Client: The target is a GNAT acetyltransferase domain-containing protein from Ruania: MLPVMYGDRRTVHLRAADVVPEPVTLALLRPAVGGSGPASDETARRLLATSTVWVLERDAPVAVVAGGPSEEGWTIRAIAVAQDCRRQGLGRDLIDRLSHLVGGPWLLAETDSDGVGFYRRCGIEVVSLGEKYPGVERFSCRRRV

The starting design is a 63-residue minibinder: SSKAKVFAMLARFKSRGKFKSSDFIFDLLEEMDEEEYEELAEVFEEHPDDAEIFLKVLLKLLQ

Where do they meet?

Consultant: The site spans the target's glycine-rich stretch from Pro31 to Ser40, the helix carrying Thr43, Arg46 and Leu47, strand residues Arg77 and Arg138, and loops bearing Asp112, Asp114 and Tyr133. All structures and binding changes here are computed, not measured. Each variant is compared with the reference, the best design so far.

Client: What does changing the binder's leucine 62 to glutamate do?

Consultant: It is predicted to destabilize the complex. Either side chain, in helix 4, only grazes target Arg46, so the new charge finds no salt bridge. Binder Asp27 also loses its bridge to target Arg77.

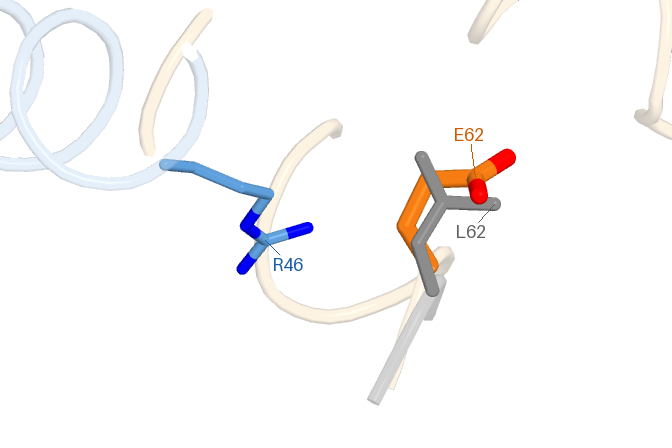
Leucine 62 to glutamate near target Arg46, with the old side chain gray, the new one orange and target residues blue. The close-ups each come from a single predicted structure, whose polar contacts are dashed; some don't hold up in repeat predictions, and the text doesn't count them.

Client: And glutamate 52 to aspartate?

Consultant: The modelled interface holds about level. From helix 4, Glu52 hydrogen-bonds to the target backbone at Gly37, Ala39 and Ser40. Aspartate keeps only the Gly37 bond, which apparently suffices, but the reference stays.

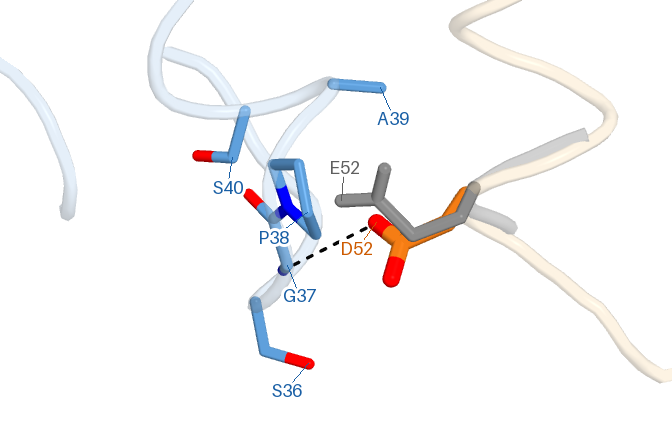
Glutamate 52 to aspartate beside target Ser36 through Ser40.

Client: What about lysine 14 to histidine with serine 15 to glycine?

Consultant: The modelled interface deteriorates sharply, and the binder cannot be placed reliably. Lys14 forms salt bridges with target Asp112 and Asp114, while Ser15 has no lasting contact. Mostly neutral histidine may forfeit those bridges and glycine may loosen helix 1, but their effects cannot be separated.

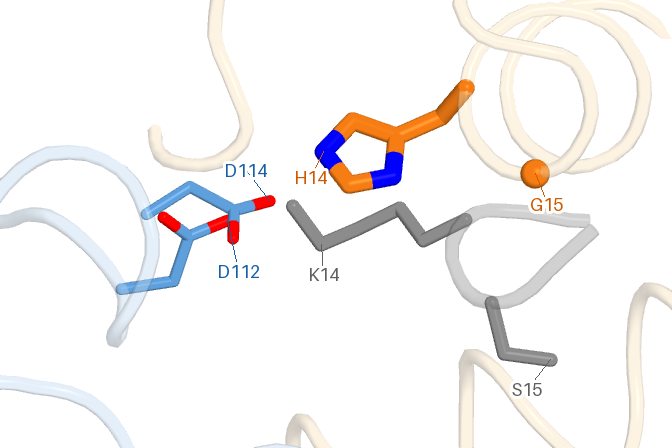
Lysine 14 to histidine and serine 15 to glycine, overlaid on the reference pose near target Asp112 and Asp114.

Client: How does aspartate 23 to tyrosine fare?

Consultant: This replacement in helix 2 is predicted to destabilize the complex. The ring rests against target Thr75, Arg77 and Glu110, but the salt bridge to target Arg138 goes. The added packing seems not to repay the lost charge pair.

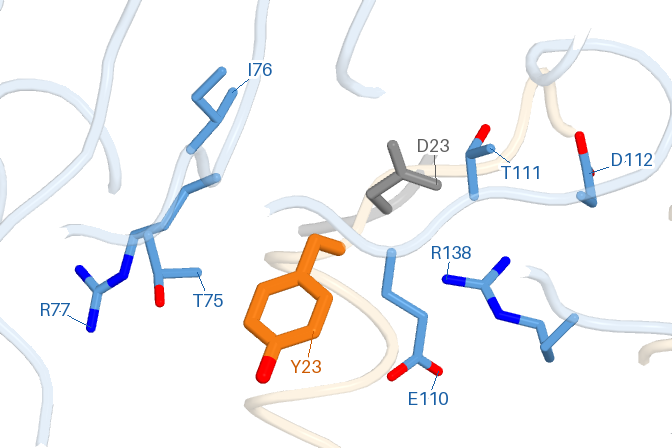
Aspartate 23 to tyrosine among target residues including Thr75, Arg77, Glu110 and Arg138.

Client: Suppose we change lysine 14 to tyrosine?

Consultant: A large destabilization is predicted, with no dependable placement. Tyrosine cannot form lysine's salt bridges to target Asp112 and Asp114. Together with the histidine variant, this suggests that the acidic loop needs a positive partner.

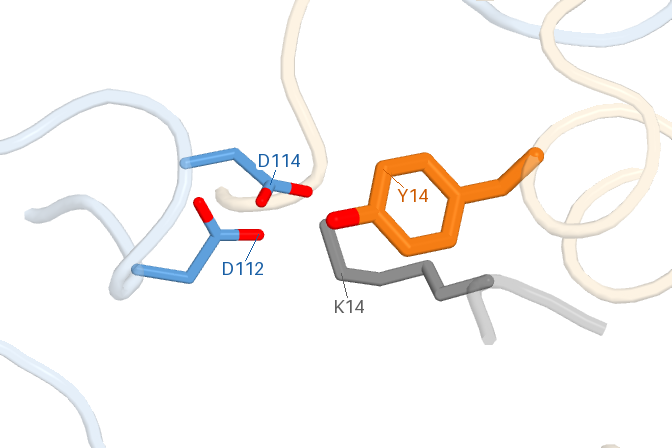
Lysine 14 to tyrosine, overlaid on the reference pose near target Asp112 and Asp114.

Client: And phenylalanine 7 to methionine?

Consultant: The modelled interface deteriorates. In helix 1, Phe7 lies against target Tyr133 and Pro134, whereas methionine retains only Tyr133. A flat, rigid ring probably covers that surface better than a flexible chain.

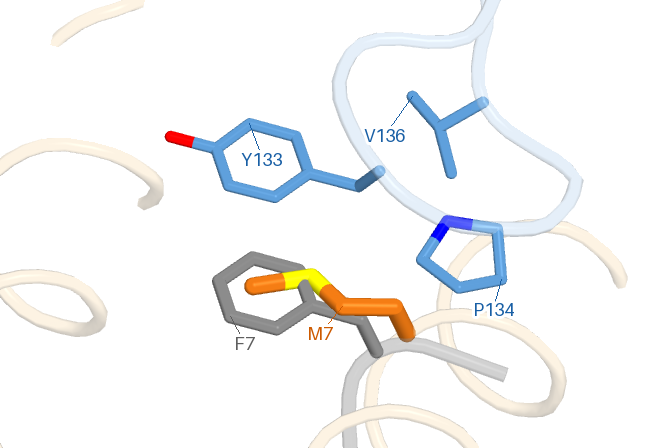
Phenylalanine 7 to methionine beside target Tyr133, Pro134 and Val136.

Client: What happens with glutamate 52 to arginine?

Consultant: It is predicted to destabilize the complex severely, leaving the binding position uncertain. Glutamate and aspartate can accept hydrogen bonds from the target's backbone NH groups around Gly37. Arginine's side chain is a donor, so it presumably cannot substitute.

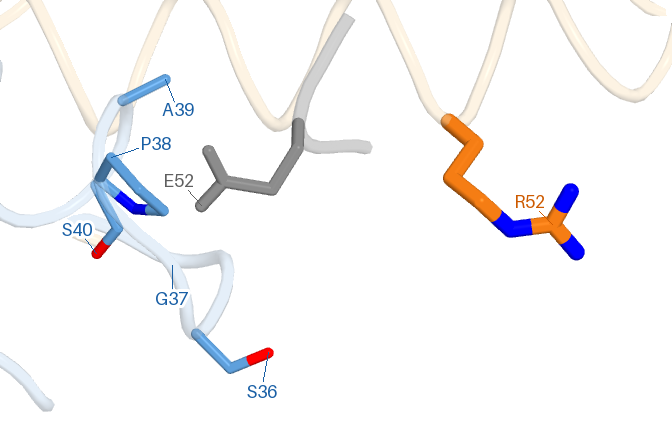
Glutamate 52 to arginine, overlaid on the reference pose beside target Ser36 through Ser40.

Client: And leucine 28 to asparagine?

Consultant: The modelled interface deteriorates badly, with no trustworthy pose. Leu28 only brushes target Thr43 and Arg46, so its contacts hardly explain this. Perhaps the leucine supports helix 2 within the binder's own fold.

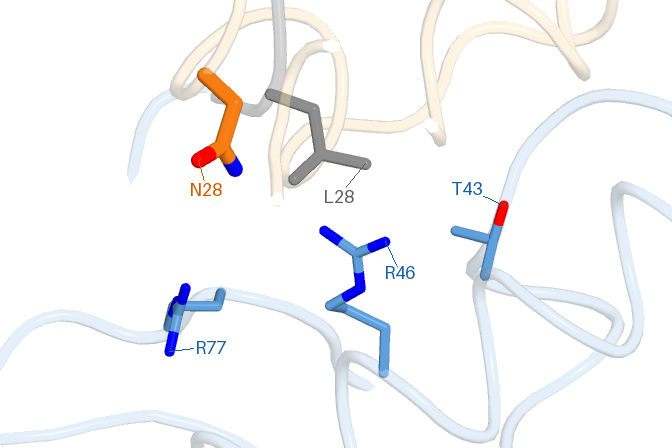
Leucine 28 to asparagine near target Thr43, Arg46 and Arg77.

Client: What about serine 21 to asparagine?

Consultant: That is predicted to stabilize the complex, and the variant becomes the reference. Ser21, in the loop before helix 2, makes only glancing contacts. Asparagine hydrogen-bonds to the backbone of target Pro31 and nestles against Ala32, while its own backbone bonds with that of target Gly34. These gains seem to outweigh the contacts binder Glu52 and Leu55 lose with target Ser40.

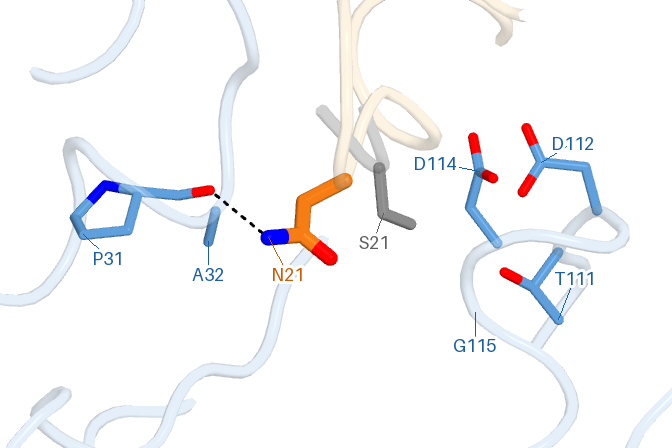
Serine 21 to asparagine among target residues including Pro31, Ala32 and Asp112.

Client: How about glutamate 52 to proline with leucine 55 to arginine?

Consultant: The modelled interface deteriorates greatly. Proline loses glutamate's hydrogen bond to the backbone of target Ala39. Arg55 keeps leucine's contact with Ala39 and adds hydrogen bonds to target Thr43 and the backbone of Val33 and Gly34, but binder Asn21 lets go of target Pro31 and Ala32. Neither replacement can be blamed alone.

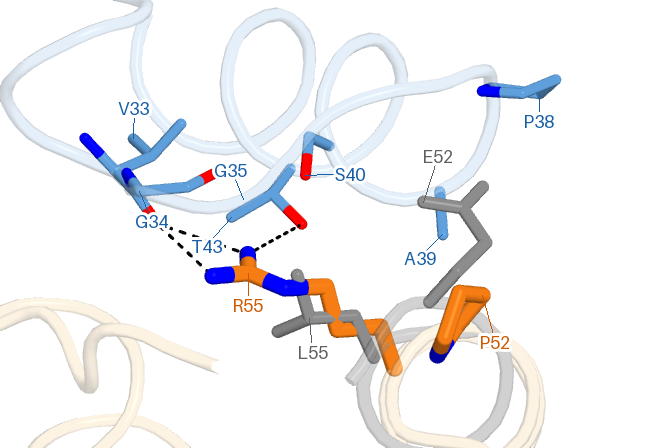
Glutamate 52 to proline and leucine 55 to arginine near target Val33, Gly34, Ala39 and Thr43.

Client: And arginine 16 to glutamate with phenylalanine 24 to tyrosine?

Consultant: The modelled interface improves, and both replacements enter the reference. Position 16, in helix 1, has no persistent target contact either way. In helix 2, Tyr24 keeps phenylalanine's packing against target Thr43 and Leu47 but drops Arg77. The contacts do not explain the gain, and either replacement could contribute.

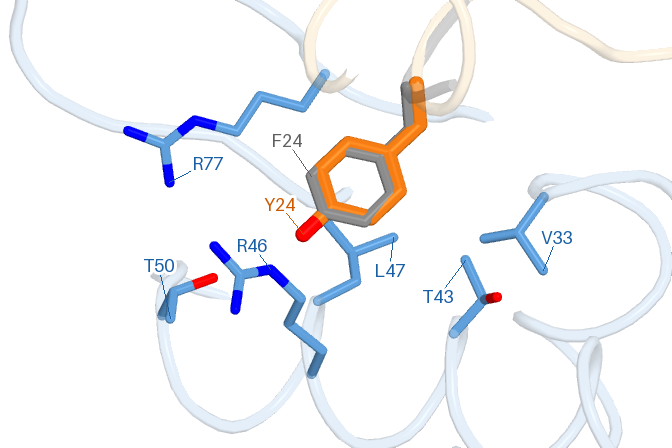
Phenylalanine 24 to tyrosine near target Thr43, Leu47 and Arg77.

Client: What does glutamate 52 to leucine do?

Consultant: It is predicted to destabilize the complex strongly. Leucine touches target Pro38 and Ala39 but cannot make glutamate's hydrogen bond to the Ala39 backbone. The binder's loop contacts rearrange, and its Lys14 loses target Asp112. Of the residues tried at 52, only the acids appear suitable.

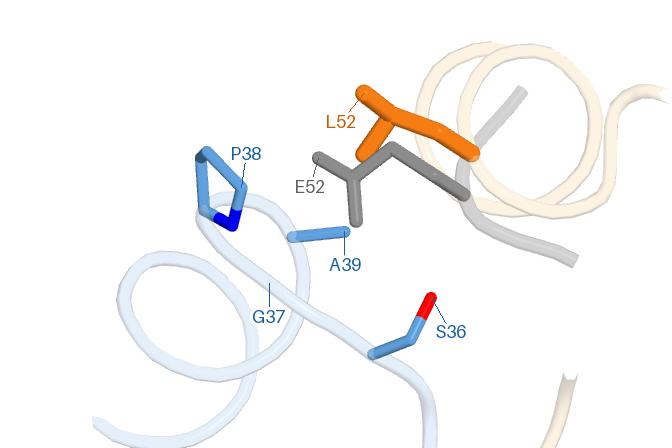
Glutamate 52 to leucine beside target Ser36 through Ala39.

Client: And leucine 59 to alanine?

Consultant: The modelled interface deteriorates steeply. From helix 4, Leu59 fits against target Ala39, Glu42 and Thr43, which alanine scarcely reaches. Binder Leu55 also loses target Ala39, suggesting that this patch needs nonpolar bulk.

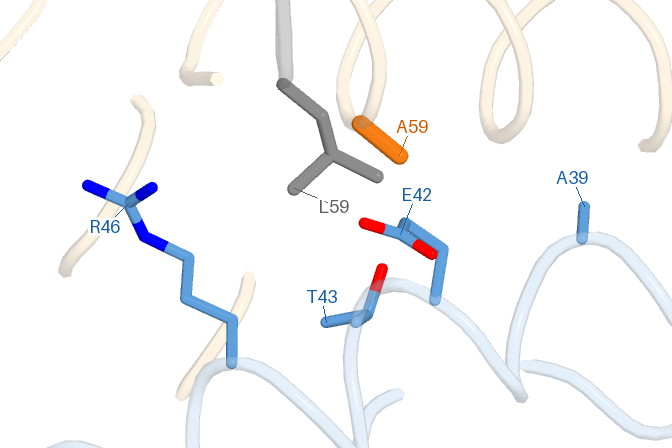
Leucine 59 to alanine near target Ala39, Glu42, Thr43 and Arg46.

Client: What about aspartate 23 to isoleucine?

Consultant: A major destabilization is predicted, and no reliable pose emerges. Although close to the like charge of target Asp112, Asp23 now hydrogen-bonds to target Thr111 as well as pairing with Arg138. Isoleucine can do neither. As with tyrosine, losing the carboxylate is the likely cost.

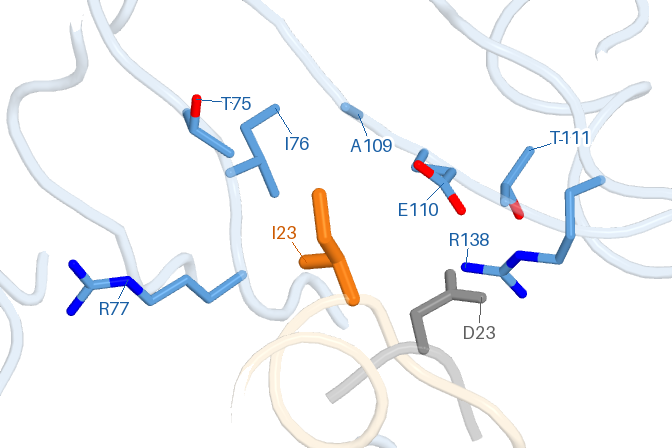
Aspartate 23 to isoleucine among target residues including Arg77, Thr111 and Arg138.

Client: And tyrosine 24 to glutamate?

Consultant: The modelled interface deteriorates drastically, and placement becomes uncertain. Phenylalanine and tyrosine both cover target Thr43 and Leu47, a largely nonpolar patch that probably accommodates a charge poorly.

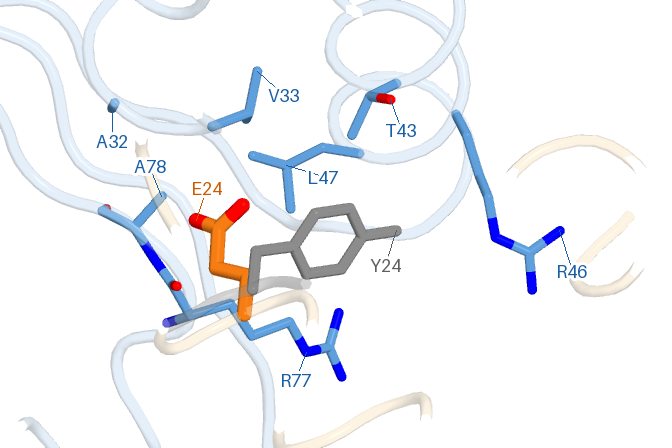
Tyrosine 24 to glutamate, overlaid on the reference pose near target Thr43, Leu47 and Arg77.

Client: How about alanine 4 to aspartate with phenylalanine 26 to tyrosine?

Consultant: Predicted stability is essentially unchanged, so the reference stands. In helix 1, Ala4 has no consistent contact, and aspartate merely skims target Pro134. In helix 2, Tyr26 keeps phenylalanine's contacts with target Tyr133 and Arg138 but loses Val136.

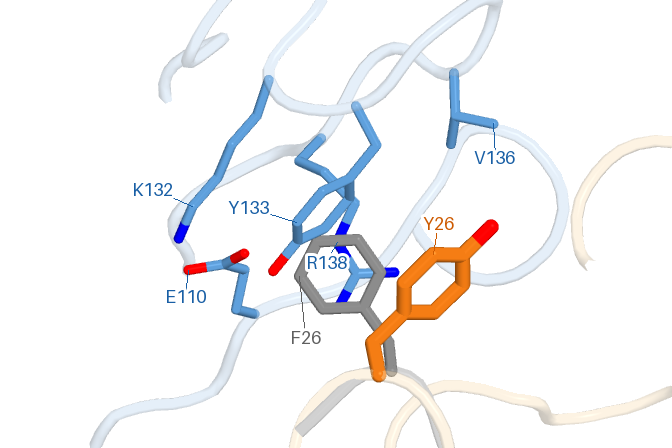
Phenylalanine 26 to tyrosine near target Tyr133, Val136 and Arg138.

Client: Which design comes out best?

Consultant: The one combining serine 21 to asparagine, arginine 16 to glutamate and phenylalanine 24 to tyrosine. It is predicted, in a confident pose, to form a far more stable complex than the starting design. Its sequence is: SSKAKVFAMLARFKSEGKFKNSDYIFDLLEEMDEEEYEELAEVFEEHPDDAEIFLKVLLKLLQ

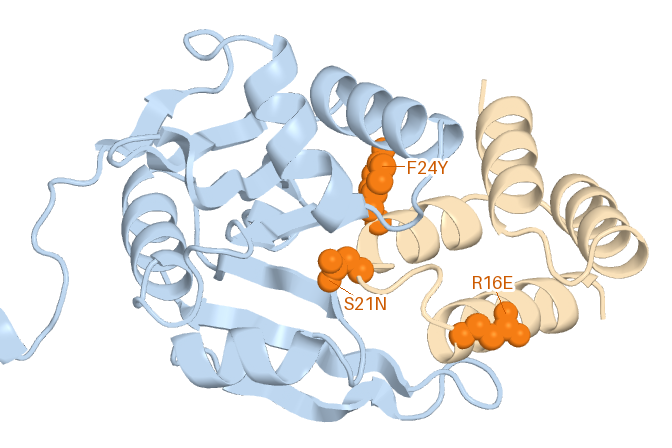
The final complex, with the target pale blue, the binder pale orange and side chains that differ from the start as orange spheres.

Client: So what does this target want from a binder?

Consultant: The predictions favor matched charges: binder Lys14 facing target Asp112 and Asp114, and binder Asp23 facing target Arg138. Along the target's glycine-rich stretch, they favor side chains that hydrogen-bond to backbone, with asparagine at binder position 21 and an acid at 52.

For packing, they favor aromatic rings at binder positions 7 and 26 against target Tyr133, another at 24 over target Thr43 and Leu47, and leucine at 59 against target Ala39, Glu42 and Thr43.

They disfavor removing the binder's charges at 14, 23 or 52, putting a charge at 24, or shrinking 59. Polar replacements for binder Leu28 and Leu62 also fare poorly in the predictions, so light contact with the target does not make a position free to change.